# Reading an Antibody Interface on a Small Sulfur Carrier Protein

The target is the sulfur carrier subunit of molybdopterin synthase, from the Bacteroidota/Chlorobiota group of bacteria. It is a small protein that helps build the molybdenum cofactor. The binder is an antibody Fv, with a heavy chain (HC) and a light chain (LC).

Target sequence: MKITLRLFSVARDLAGFREQTMEIPAGSRAANILEILQDRNPKFAEWQHAVRIAVNQEYVSNDHPLHDGDDVAVIPPVSGG

Starting binder: VH: QVQLQQSGAELMNPGASVKISCKSTGYTKKIYLPEWVKQRPGHGLEWMGEILPMFELTNHNEKFKGKAIFTADASSNTAYMELSSLTSEDSAVYYCARHTFTKSGSPFYWGQGTLVTVSA VL: DVLMTQTPLSLPVSLGDQASISCRSSQTLDSDYGDDYLEWYLQKPGQSPKLLIYKASNRASGVPDRVSGSGSGTDFTLKISRVEAEDLGVYYCFQSQQSTSTFGGGTKLEIK

Folding the sequences together gives this model.
């Protein structure tokens, strides 16, 4: 299935892109996005419990199922500004 | 149609603080990214930073950390920038801008600018 | 931060001329997986900047065919095939791929 992945703030620097359409396995969940990002840059593993995921502009849990055409945002840990 | 309306011009004393508003209308919003740009007289454009209001996440150009604070009120679709400890170097036009996450050919909208003048 | 270098700083032209403006980034803006997040803006005197080109080569709505963008990686070009009076002003390139976005220094397109 196909999703659009969007990155904000320092997550862009770690991943090396701002926005990308990508193919992912059917039945993937929000948590699987973090696995994909860890393959690109192992530093994402340090954020595994602090990164927030939004799907179609709604904050979701890691167990949230993904569907074809989903718009997925990766929000880095909140910093002091 | 999307419009960004900024608060009016400000004449400020050195050392004061000023808060500029940027209200958006005509856009159905979920995730959007207000951004701020400085332009001193006779100078180019300078990106100051951005806010993602849904998550209260700010991202600054390092040059403006400690100078600018970004906030937003999602219920009124209004973004704010506060400038502190004003000096003559802060005299500029400040633009708000807004990146939309649509696939259309016009992903970026600009406010009309707010002139801040800091007296010598 | 990514430094965006525009050349020339000033570009005097006659109406009807071709114009070409260069923008070079200090780091690559492409990725093997995505688009180049490079934009071109025109600022006319007393006005807000106006988007012309996004993702290096896509014309924004209402931008005439005589205005085009090209390039990838570190080297980008804006071309105007036949300059008209409405094209005069200051052109800025802008990268938004990294966490800190940056403008080029600007190129003033003006009449000889």
């Amino acid at each position: 299935m196909k999703i659009t992945l969007r990155l904000f703030s320092v997550a862009r620097d770690l991943a090396g892109f701002r926005e990308q359409t990508m193919e992912i396995p059917a039945g993937s969940r929000a948590a699987n996005i973090l696995e994909i990002l860890q393959d690109r840059n192992p530093k994402f593993a340090e954020w595994q419990h602090a990164v927030r995921i939004a799907v179609n502009q709604e904050y979701v849990s890691n167990d949230h199922p993904l569907h074809d055409g989903d718009d997925v945002a990766v929000i880095p840990p909140v910093s002091g500004g | 149609q999307v419009q960004l309306q900024q608060s009016g011009a400000e004449l400020m004393n050195p050392g004061a603080s000023v808060k500029i508003s940027c209200k958006s209308t005509g856009y159905t919003k979920k995730i959007y990214l207000p951004e701020w740009v400085k332009q001193r007289p006779g100078h180019g454009l300078e990106w100051m930073g951005e806010i993602l209001p849904m998550f209260e996440l700010t991202n600054h150009n390092e040059k403006f950390k400690g100078k600018a604070i970004f906030t937003a009120d999602a219920s009124s679709n209004t973004a704010y920038m506060e400038l502190s400890s004003l000096t003559s170097e802060d005299s500029a036009v400040y633009y708000c801008a807004r990146h939309t996450f649509t696939k259309s050919g016009s992903p970026f909208y600009w406010g009309q600018g707010t002139l801040v003048t800091v007296s010598a | 931060d990514v430094l965006m270098t525009q050349t020339p700083l000033s570009l005097p032209v006659s109406l009807g001329d071709q114009a070409s403006i260069s923008c070079r980034s200090s780091q690559t803006l492409d990725s093997d997986y995505g688009d180049d997040y490079l934009e071109w803006y025109l600022q006319k005197p007393g006005q807000s900047p106006k988007l012309l080109i996004y993702k290096a080569s896509n014309r924004a709505s209402g931008v005439p065919d005589r205005v085009s963008g090209s390039g990838s990686g570190t080297d980008f070009t804006l071309k105007i095939s036949r300059v008209e009076a409405e094209d005069l002003g200051v052109y800025y390139c802008f990268q938004s791929q990294q966490s800190t976005s940056t403008f080029g220094g600007g190129t003033k397109l003006e009449i000889k």

Residues are numbered sequentially along each chain, not by an antibody scheme. Every structure and every outcome here comes from a prediction model, and no experiment has checked them.

The site mixes charge and grease. Target arginines R6, R12, R18, R40 and R52 lie among the acids D13 and E19, the polar Q20 and Q57, and the hydrophobic F8, F17, A54, I75 and P76. In the starting model, HC E50 forms a salt bridge with target R12, HC F55 rests on A54, Y59 and I75, and LC Y37 sits against R18. Each round changes the current lead, and only a predicted improvement replaces it.

## The heavy-chain loops

Round 1: What happens with HC L57W + HC N59Q in CDR-H2 and HC F101G in CDR-H3?

Result: The combination is predicted to be damaging, so the current lead stays. Before the change, L57 covers target P76, N59 touches S9 and F101 lies against R6. The mutant's pose is too uncertain to read its contacts. Glycine has no side chain to replace the phenylalanine, which may contribute, but the three mutations cannot be separated.

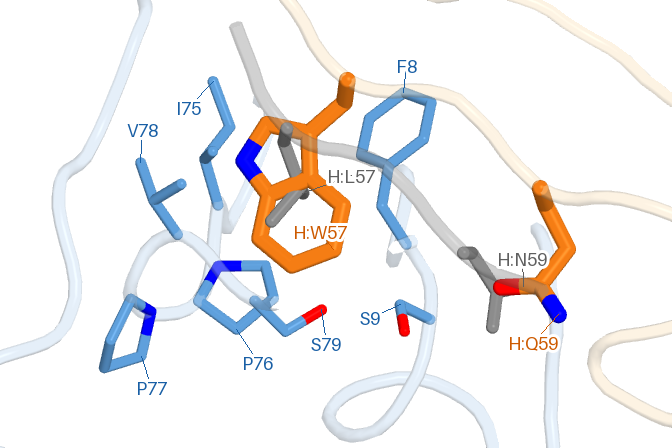
HC L57W and N59Q near target S9, P76 and V78, with the old side chains in gray, the new ones in orange and the target's residues in blue. Each close-up shows one of several predicted models, with close polar atoms joined by dashes; a bond that most other predictions lack is treated as absent in the text.

Round 2: Can tyrosines serve in CDR-H3, as HC H99Y + HC F101Y, alongside LC Q98D in CDR-L3?

Result: This set is tolerated, with predicted affinity about level, and the current lead is kept. Y99 now rests on target R18, where H99 made only slight contact. Y101 trades R6 for E19, adding a backbone hydrogen bond. D98 gains a backbone hydrogen bond to R12 but places its negative charge near D13, a likely cost against the gains. The whole pose also shifts, so no single contact settles the matter.

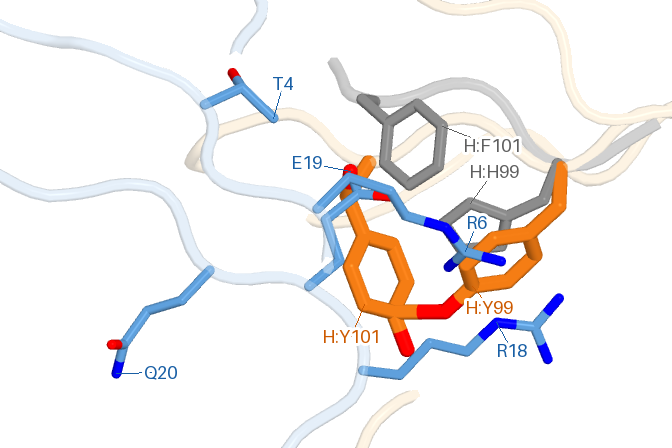
HC H99Y and F101Y near target R6, R18 and E19, with the old binder laid onto the new pose.

## The light chain and the arginine patch

Round 3: What do LC S31D in CDR-L1 and LC Q97L + LC S101E in CDR-L3 do?

Result: The trio is predicted to be advantageous and becomes the current lead. S31 and Q97 had only faint contacts, and S101 had none that lasted. D31 now sits against target F17, hydrogen-bonds Q20 and makes a backbone hydrogen bond to R40. L97 covers F17, greasy against greasy. E101 forms salt bridges with R12 and R18. Negative charge facing an arginine-rich patch is a plausible source of the gain, though the three arrive together.

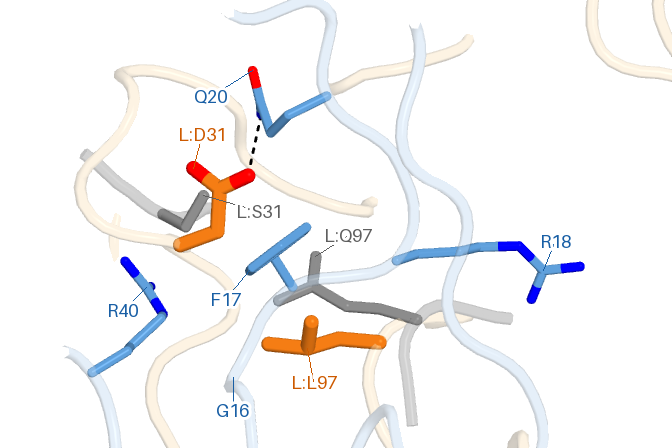
LC S31D and Q97L near target F17, Q20 and R40.

Round 4: How does the new lead take HC K29F + HC L33N in CDR-H1 with LC E101L in CDR-L3?

Result: A predicted loss, and the lead is unchanged. At LC 101, leucine keeps only a light touch on target R12 and R18, where glutamate held both by salt bridges. That lost charge pairing is the likeliest reason. F29 has no lasting contact, and N33 stays as marginal as L33 was. Elsewhere, HC L57 slides from P76 to V78.

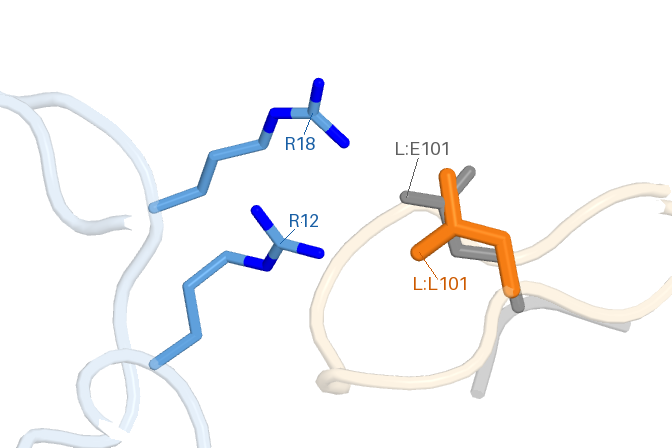
LC E101L facing target R12 and R18.

Round 5: Can CDR-L1 accept LC D31Q + LC Y37D, with HC K103T in CDR-H3?

Result: Predicted affinity is lower, and the lead stands. Q31 still rests on target F17 but swaps its hydrogen bond to Q20 for one to the backbone of R18, and the backbone link to R40 goes. Y37 had bonded to the backbone of R18 and E19; D37 keeps only its contact with R18. Aspartate lacks tyrosine's ring and hydroxyl, which may explain part of the loss. T103 is as peripheral as K103 was.

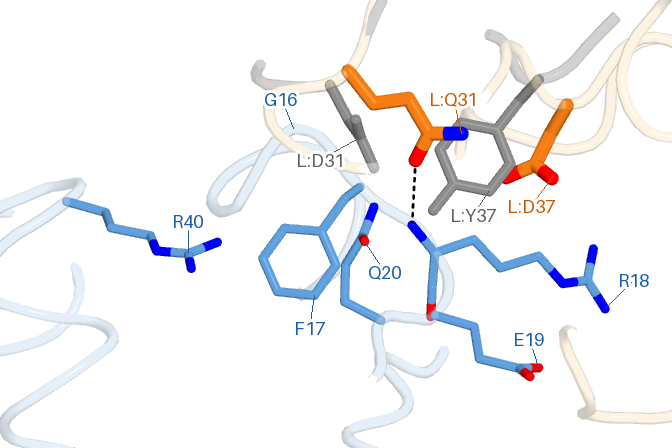
LC D31Q and Y37D near target F17, R18, E19 and Q20.

## CDR-H3 and the light-chain tyrosines

Round 6: What if HC F101E puts an acid in CDR-H3, with HC N59D in CDR-H2 and LC K55N in CDR-L2?

Result: The change is tolerated, with no clear predicted gain or loss, so the lead is retained. E101 forms a salt bridge with target R6 but also sits close to the like-charged E19, and these effects may offset each other. D59 holds the same contact with S9 as N59. Position 55 has no lasting contact either way. HC E50 loses its salt bridge with R12 in this model, while HC K103 gains a hydrogen bond to Q20.

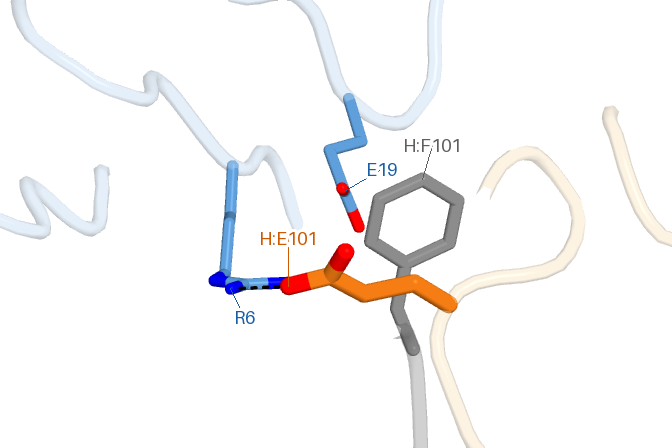
HC F101E between target R6 and E19.

Round 7: Does the interface accept HC F101K in CDR-H3 with LC Y33H + LC Y37Q in CDR-L1?

Result: This is predicted to be severely damaging, and the lead does not move. In the lead, HC F101 lies on target E19, LC Y33 spans F17, Q20 and R40, and LC Y37 contacts R18 and bonds to the backbone of R18 and E19. No reliable pose emerges for the mutant, so its contacts cannot explain the drop. The loss of a tyrosine ring at 37 is a reasonable suspect, not an isolated cause.

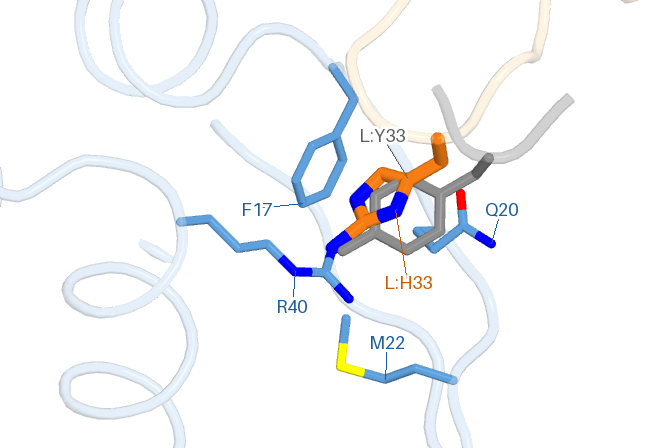
LC Y33H near target F17, Q20 and R40.

## From Q57 across to D13

Round 8: What follows from HC I31N in CDR-H1, HC L52M in CDR-H2 and LC S99W in CDR-L3?

Result: The set is predicted to be damaging, and the lead is kept. N31 only grazes target Q57, where I31 made firm contact. M52 still covers F8. W99 stays on S9 and keeps its backbone hydrogen bond to D13, but loses the backbone bond to R12 and a further hydrogen bond to D13. The salt bridge between HC E50 and R12 also disappears. Tryptophan's side chain cannot replace serine's small hydroxyl group, which may matter here.

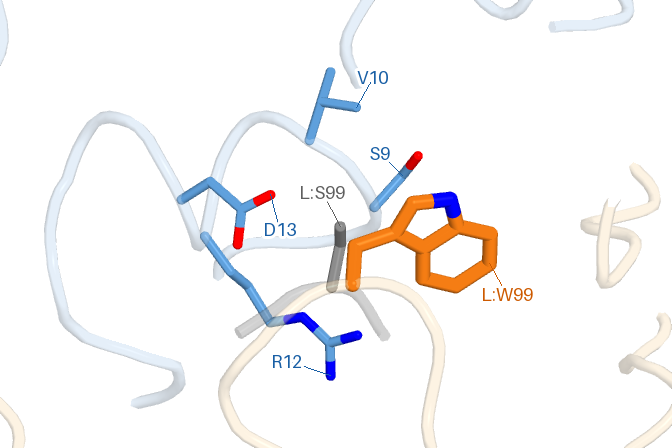
LC S99W near target S9, R12 and D13.

Round 9: What do HC I31F in CDR-H1, LC Y33Q in CDR-L1 and LC S96N in CDR-L3 bring?

Result: A predicted gain, and these three mutations join the current lead. F31 reaches target R6, Q57 and D71, where I31 touched only Q57. Q33 gives up contact with F17 and R40 but hydrogen-bonds Q20 and the backbone of T21. N96 keeps the backbone hydrogen bond to R18 and adds side-chain contact with it. The larger aromatic at HC 31 and the polar match at LC 33 both look favorable, without showing which matters more.

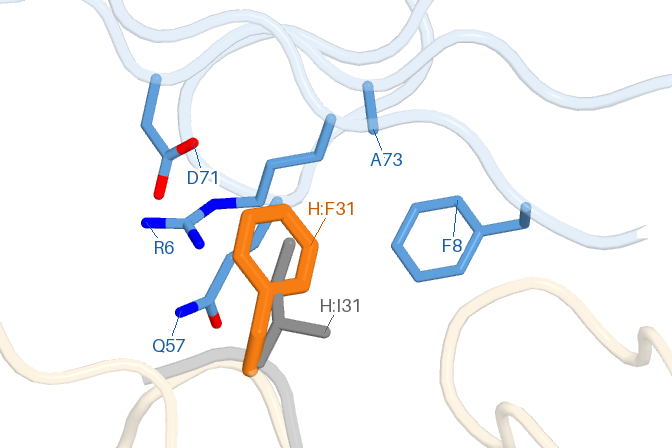
HC I31F near target R6, Q57 and D71.

Round 10: What about HC T102G + HC G105E in CDR-H3 with LC D35N in CDR-L1?

Result: The combination is predicted to be advantageous and becomes the new lead. The contacts explain little of it. G102 now brushes target R6 and E19, E105 makes no lasting contact, and N35 comes lightly against E19 and Q20. Removing a negative charge near E19 may help at LC 35. Nearby, HC K30 regains a backbone hydrogen bond to Q57.

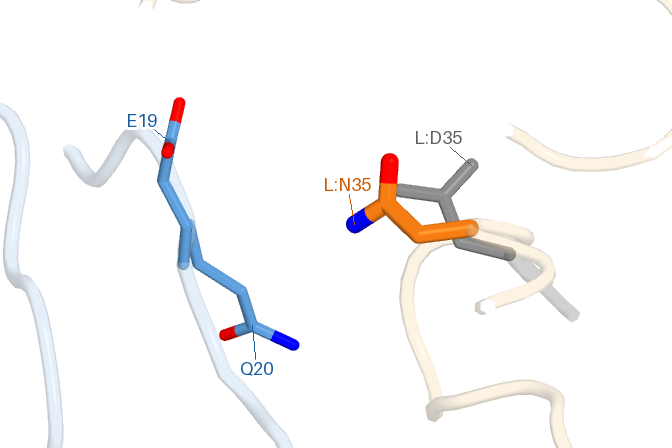
LC D35N near target E19 and Q20.

## CDR-H1, CDR-H2 and the light-chain loops

Round 11: How do HC K29N in CDR-H1, HC M54I in CDR-H2 and LC Q98Y in CDR-L3 fare together?

Result: Predicted affinity is about the same, so the lead remains. N29 gains a hydrogen bond to target Q57, which K29 lacked, while I54 loses the contact M54 made with that same residue. One may offset the other. Y98 keeps the backbone hydrogen bond to R12 that Q98 already had.

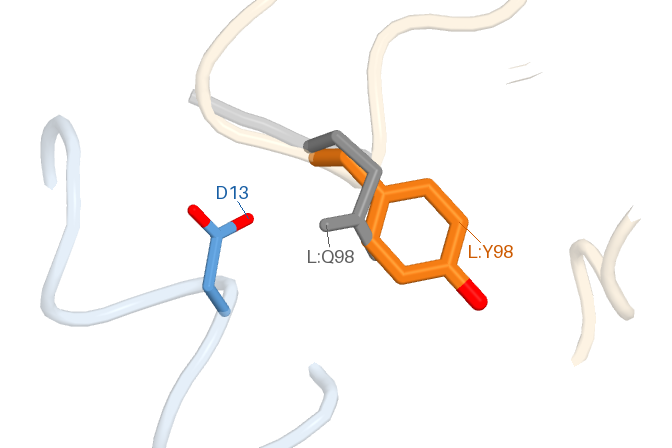
LC Q98Y near target D13.

Round 12: Can the light chain take LC Y37Q in CDR-L1 with LC N96E + LC L97V in CDR-L3?

Result: A large predicted loss, and the lead is untouched. Y37 rests on target F17 and R18 and bonds to the backbone of R18 and E19; N96 holds R18; L97 covers F17 and makes a backbone hydrogen bond to R12. The mutant has no dependable pose to compare. Charge alone would not condemn a glutamate near R18, so the losses of tyrosine's ring and of leucine's bulk are likelier suspects, though unproven.

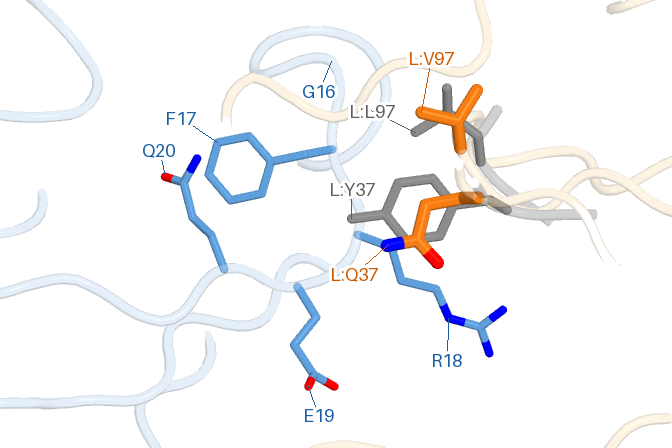
LC Y37Q and L97V near target F17, R18 and E19.

Round 13: What if HC K29N + HC M54I are paired with HC F108Y in CDR-H3?

Result: These are tolerated, with predicted affinity hardly changed, and the lead stays. This time N29 makes no lasting contact, and I54 only skims target Q57. Position 108 is away from the target as either residue. HC K30 also loses its contact with Q57. Weakening around Q57 is therefore not enough, in this prediction, to lower the ranking clearly.

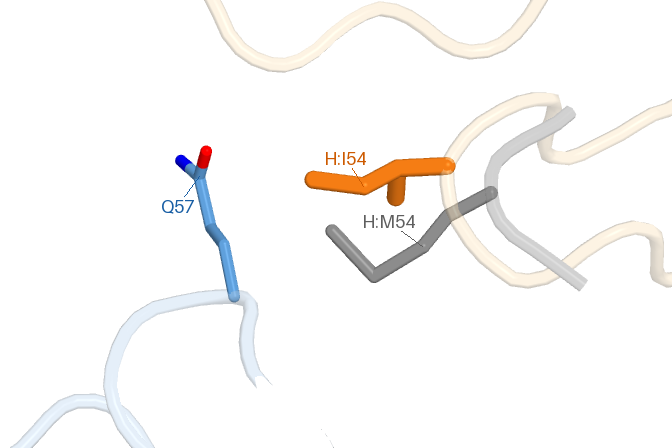
HC M54I beside target Q57.

Round 14: What happens with HC H99Q in CDR-H3, LC D31I in CDR-L1 and LC E101W in CDR-L3?

Result: This is predicted to be highly damaging, and the lead holds. H99 hydrogen-bonds target R18, D31 contacts F17 and bonds to Q20, and E101 bridges R12 and R18. The mutant pose is too unsure to interpret, but isoleucine and tryptophan cannot supply the negative charge of the two acids they replace, a probable factor near so many arginines.

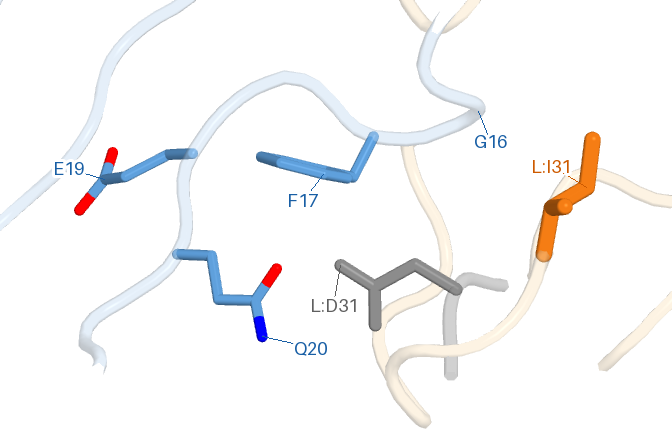
LC D31I near target F17 and Q20.

Round 15: How do HC K29N + HC P34I in CDR-H1 perform with LC Q98Y in CDR-L3?

Result: Predicted affinity is higher, and the trio enters the current lead. N29 again hydrogen-bonds target Q57, and Y98 keeps its backbone bond to R12. HC M54 moves from Q57 to E58, while HC F55 gains contact and a backbone hydrogen bond at R52. Position 34 never touches the target. Since K29N and Q98Y brought no gain alongside M54I, the difference lies in P34I, in keeping M54, or in both.

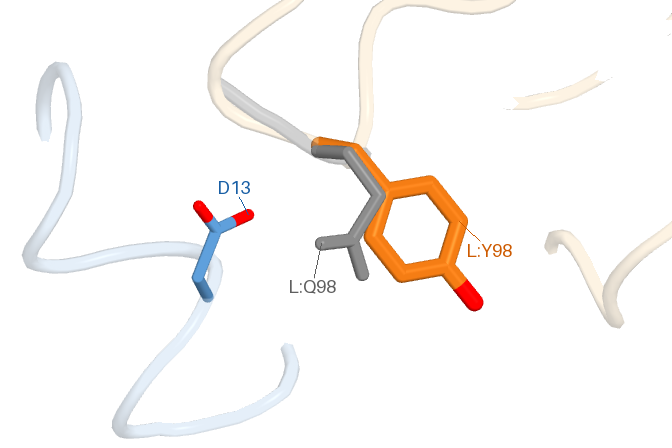
LC Q98Y near target D13.

Round 16: Can the lead accept HC N29V in CDR-H1, HC E50S in CDR-H2 and LC N96S in CDR-L3?

Result: A predicted loss, and the lead stays as it was. V29 only grazes target Q57, without asparagine's hydrogen bond. S50 makes no lasting contact, so the salt bridge to R12 is gone. S96 hydrogen-bonds R18 but moves its backbone bond from R18 to R12. Losing a charged pair and a polar link is a plausible cause, though the shares are unknown.

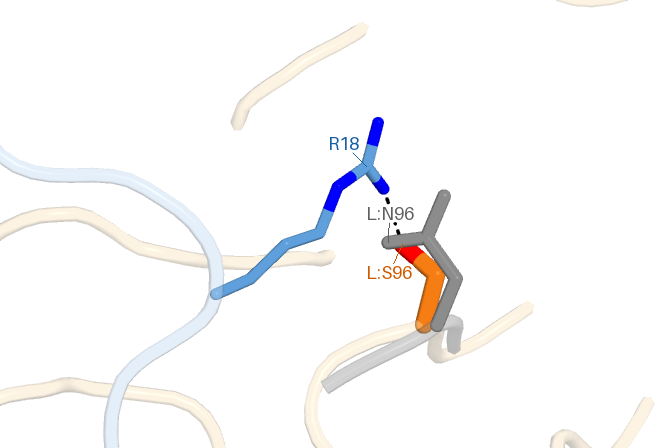
LC N96S beside target R18.

## The whole interface

The best design overall is the lead from round 15. It carries HC K29N, I31F, P34I, T102G and G105E, with LC S31D, Y33Q, D35N, S96N, Q97L, Q98Y and S101E. The predicted improvement over the start is large.

Final binder: VH: QVQLQQSGAELMNPGASVKISCKSTGYTNKFYLIEWVKQRPGHGLEWMGEILPMFELTNHNEKFKGKAIFTADASSNTAYMELSSLTSEDSAVYYCARHTFGKSESPFYWGQGTLVTVSA VL: DVLMTQTPLSLPVSLGDQASISCRSSQTLDDDQGNDYLEWYLQKPGQSPKLLIYKASNRASGVPDRVSGSGSGTDFTLKISRVEAEDLGVYYCFQNLYSTETFGGGTKLEIK

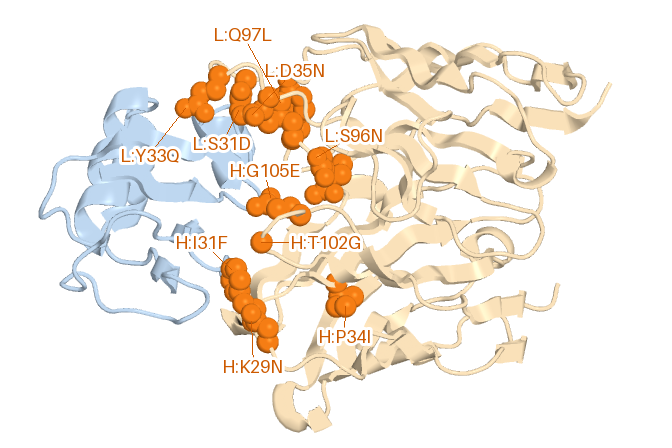
The whole final complex, with the target in pale blue, the binder in pale orange and the side chains that differ from the start as orange spheres.

## What this target wants from a binder

The predictions favor acids facing the arginine patch. LC E101 pairs with target R12 and R18, and both sets that replaced it with a greasy residue lost. HC E50 pairs with R12, and the one set that removed it also lost. LC D31 serves F17 and Q20 better than glutamine or isoleucine did, within their sets.

Around F17 and R18, the predictions favor a tyrosine at LC 37, since every set without it fell, and a leucine at LC 97. Asparagine suits LC 96, and LC 33 does well as glutamine. LC 98 works through its backbone, so its side chain looks flexible.

On the heavy chain, phenylalanine at 31 is favored over asparagine, and N29 can reach Q57, though its benefit depends on its companions. HC 101 tolerates phenylalanine, tyrosine or glutamate, while the sets with glycine or lysine lost. HC F55, never varied, anchors the greasy patch at A54 and I75.

What to avoid is greasy residues in place of the acids, and the loss of the ring at LC 37. Most mutations were tested in groups, so these are leanings, not proofs.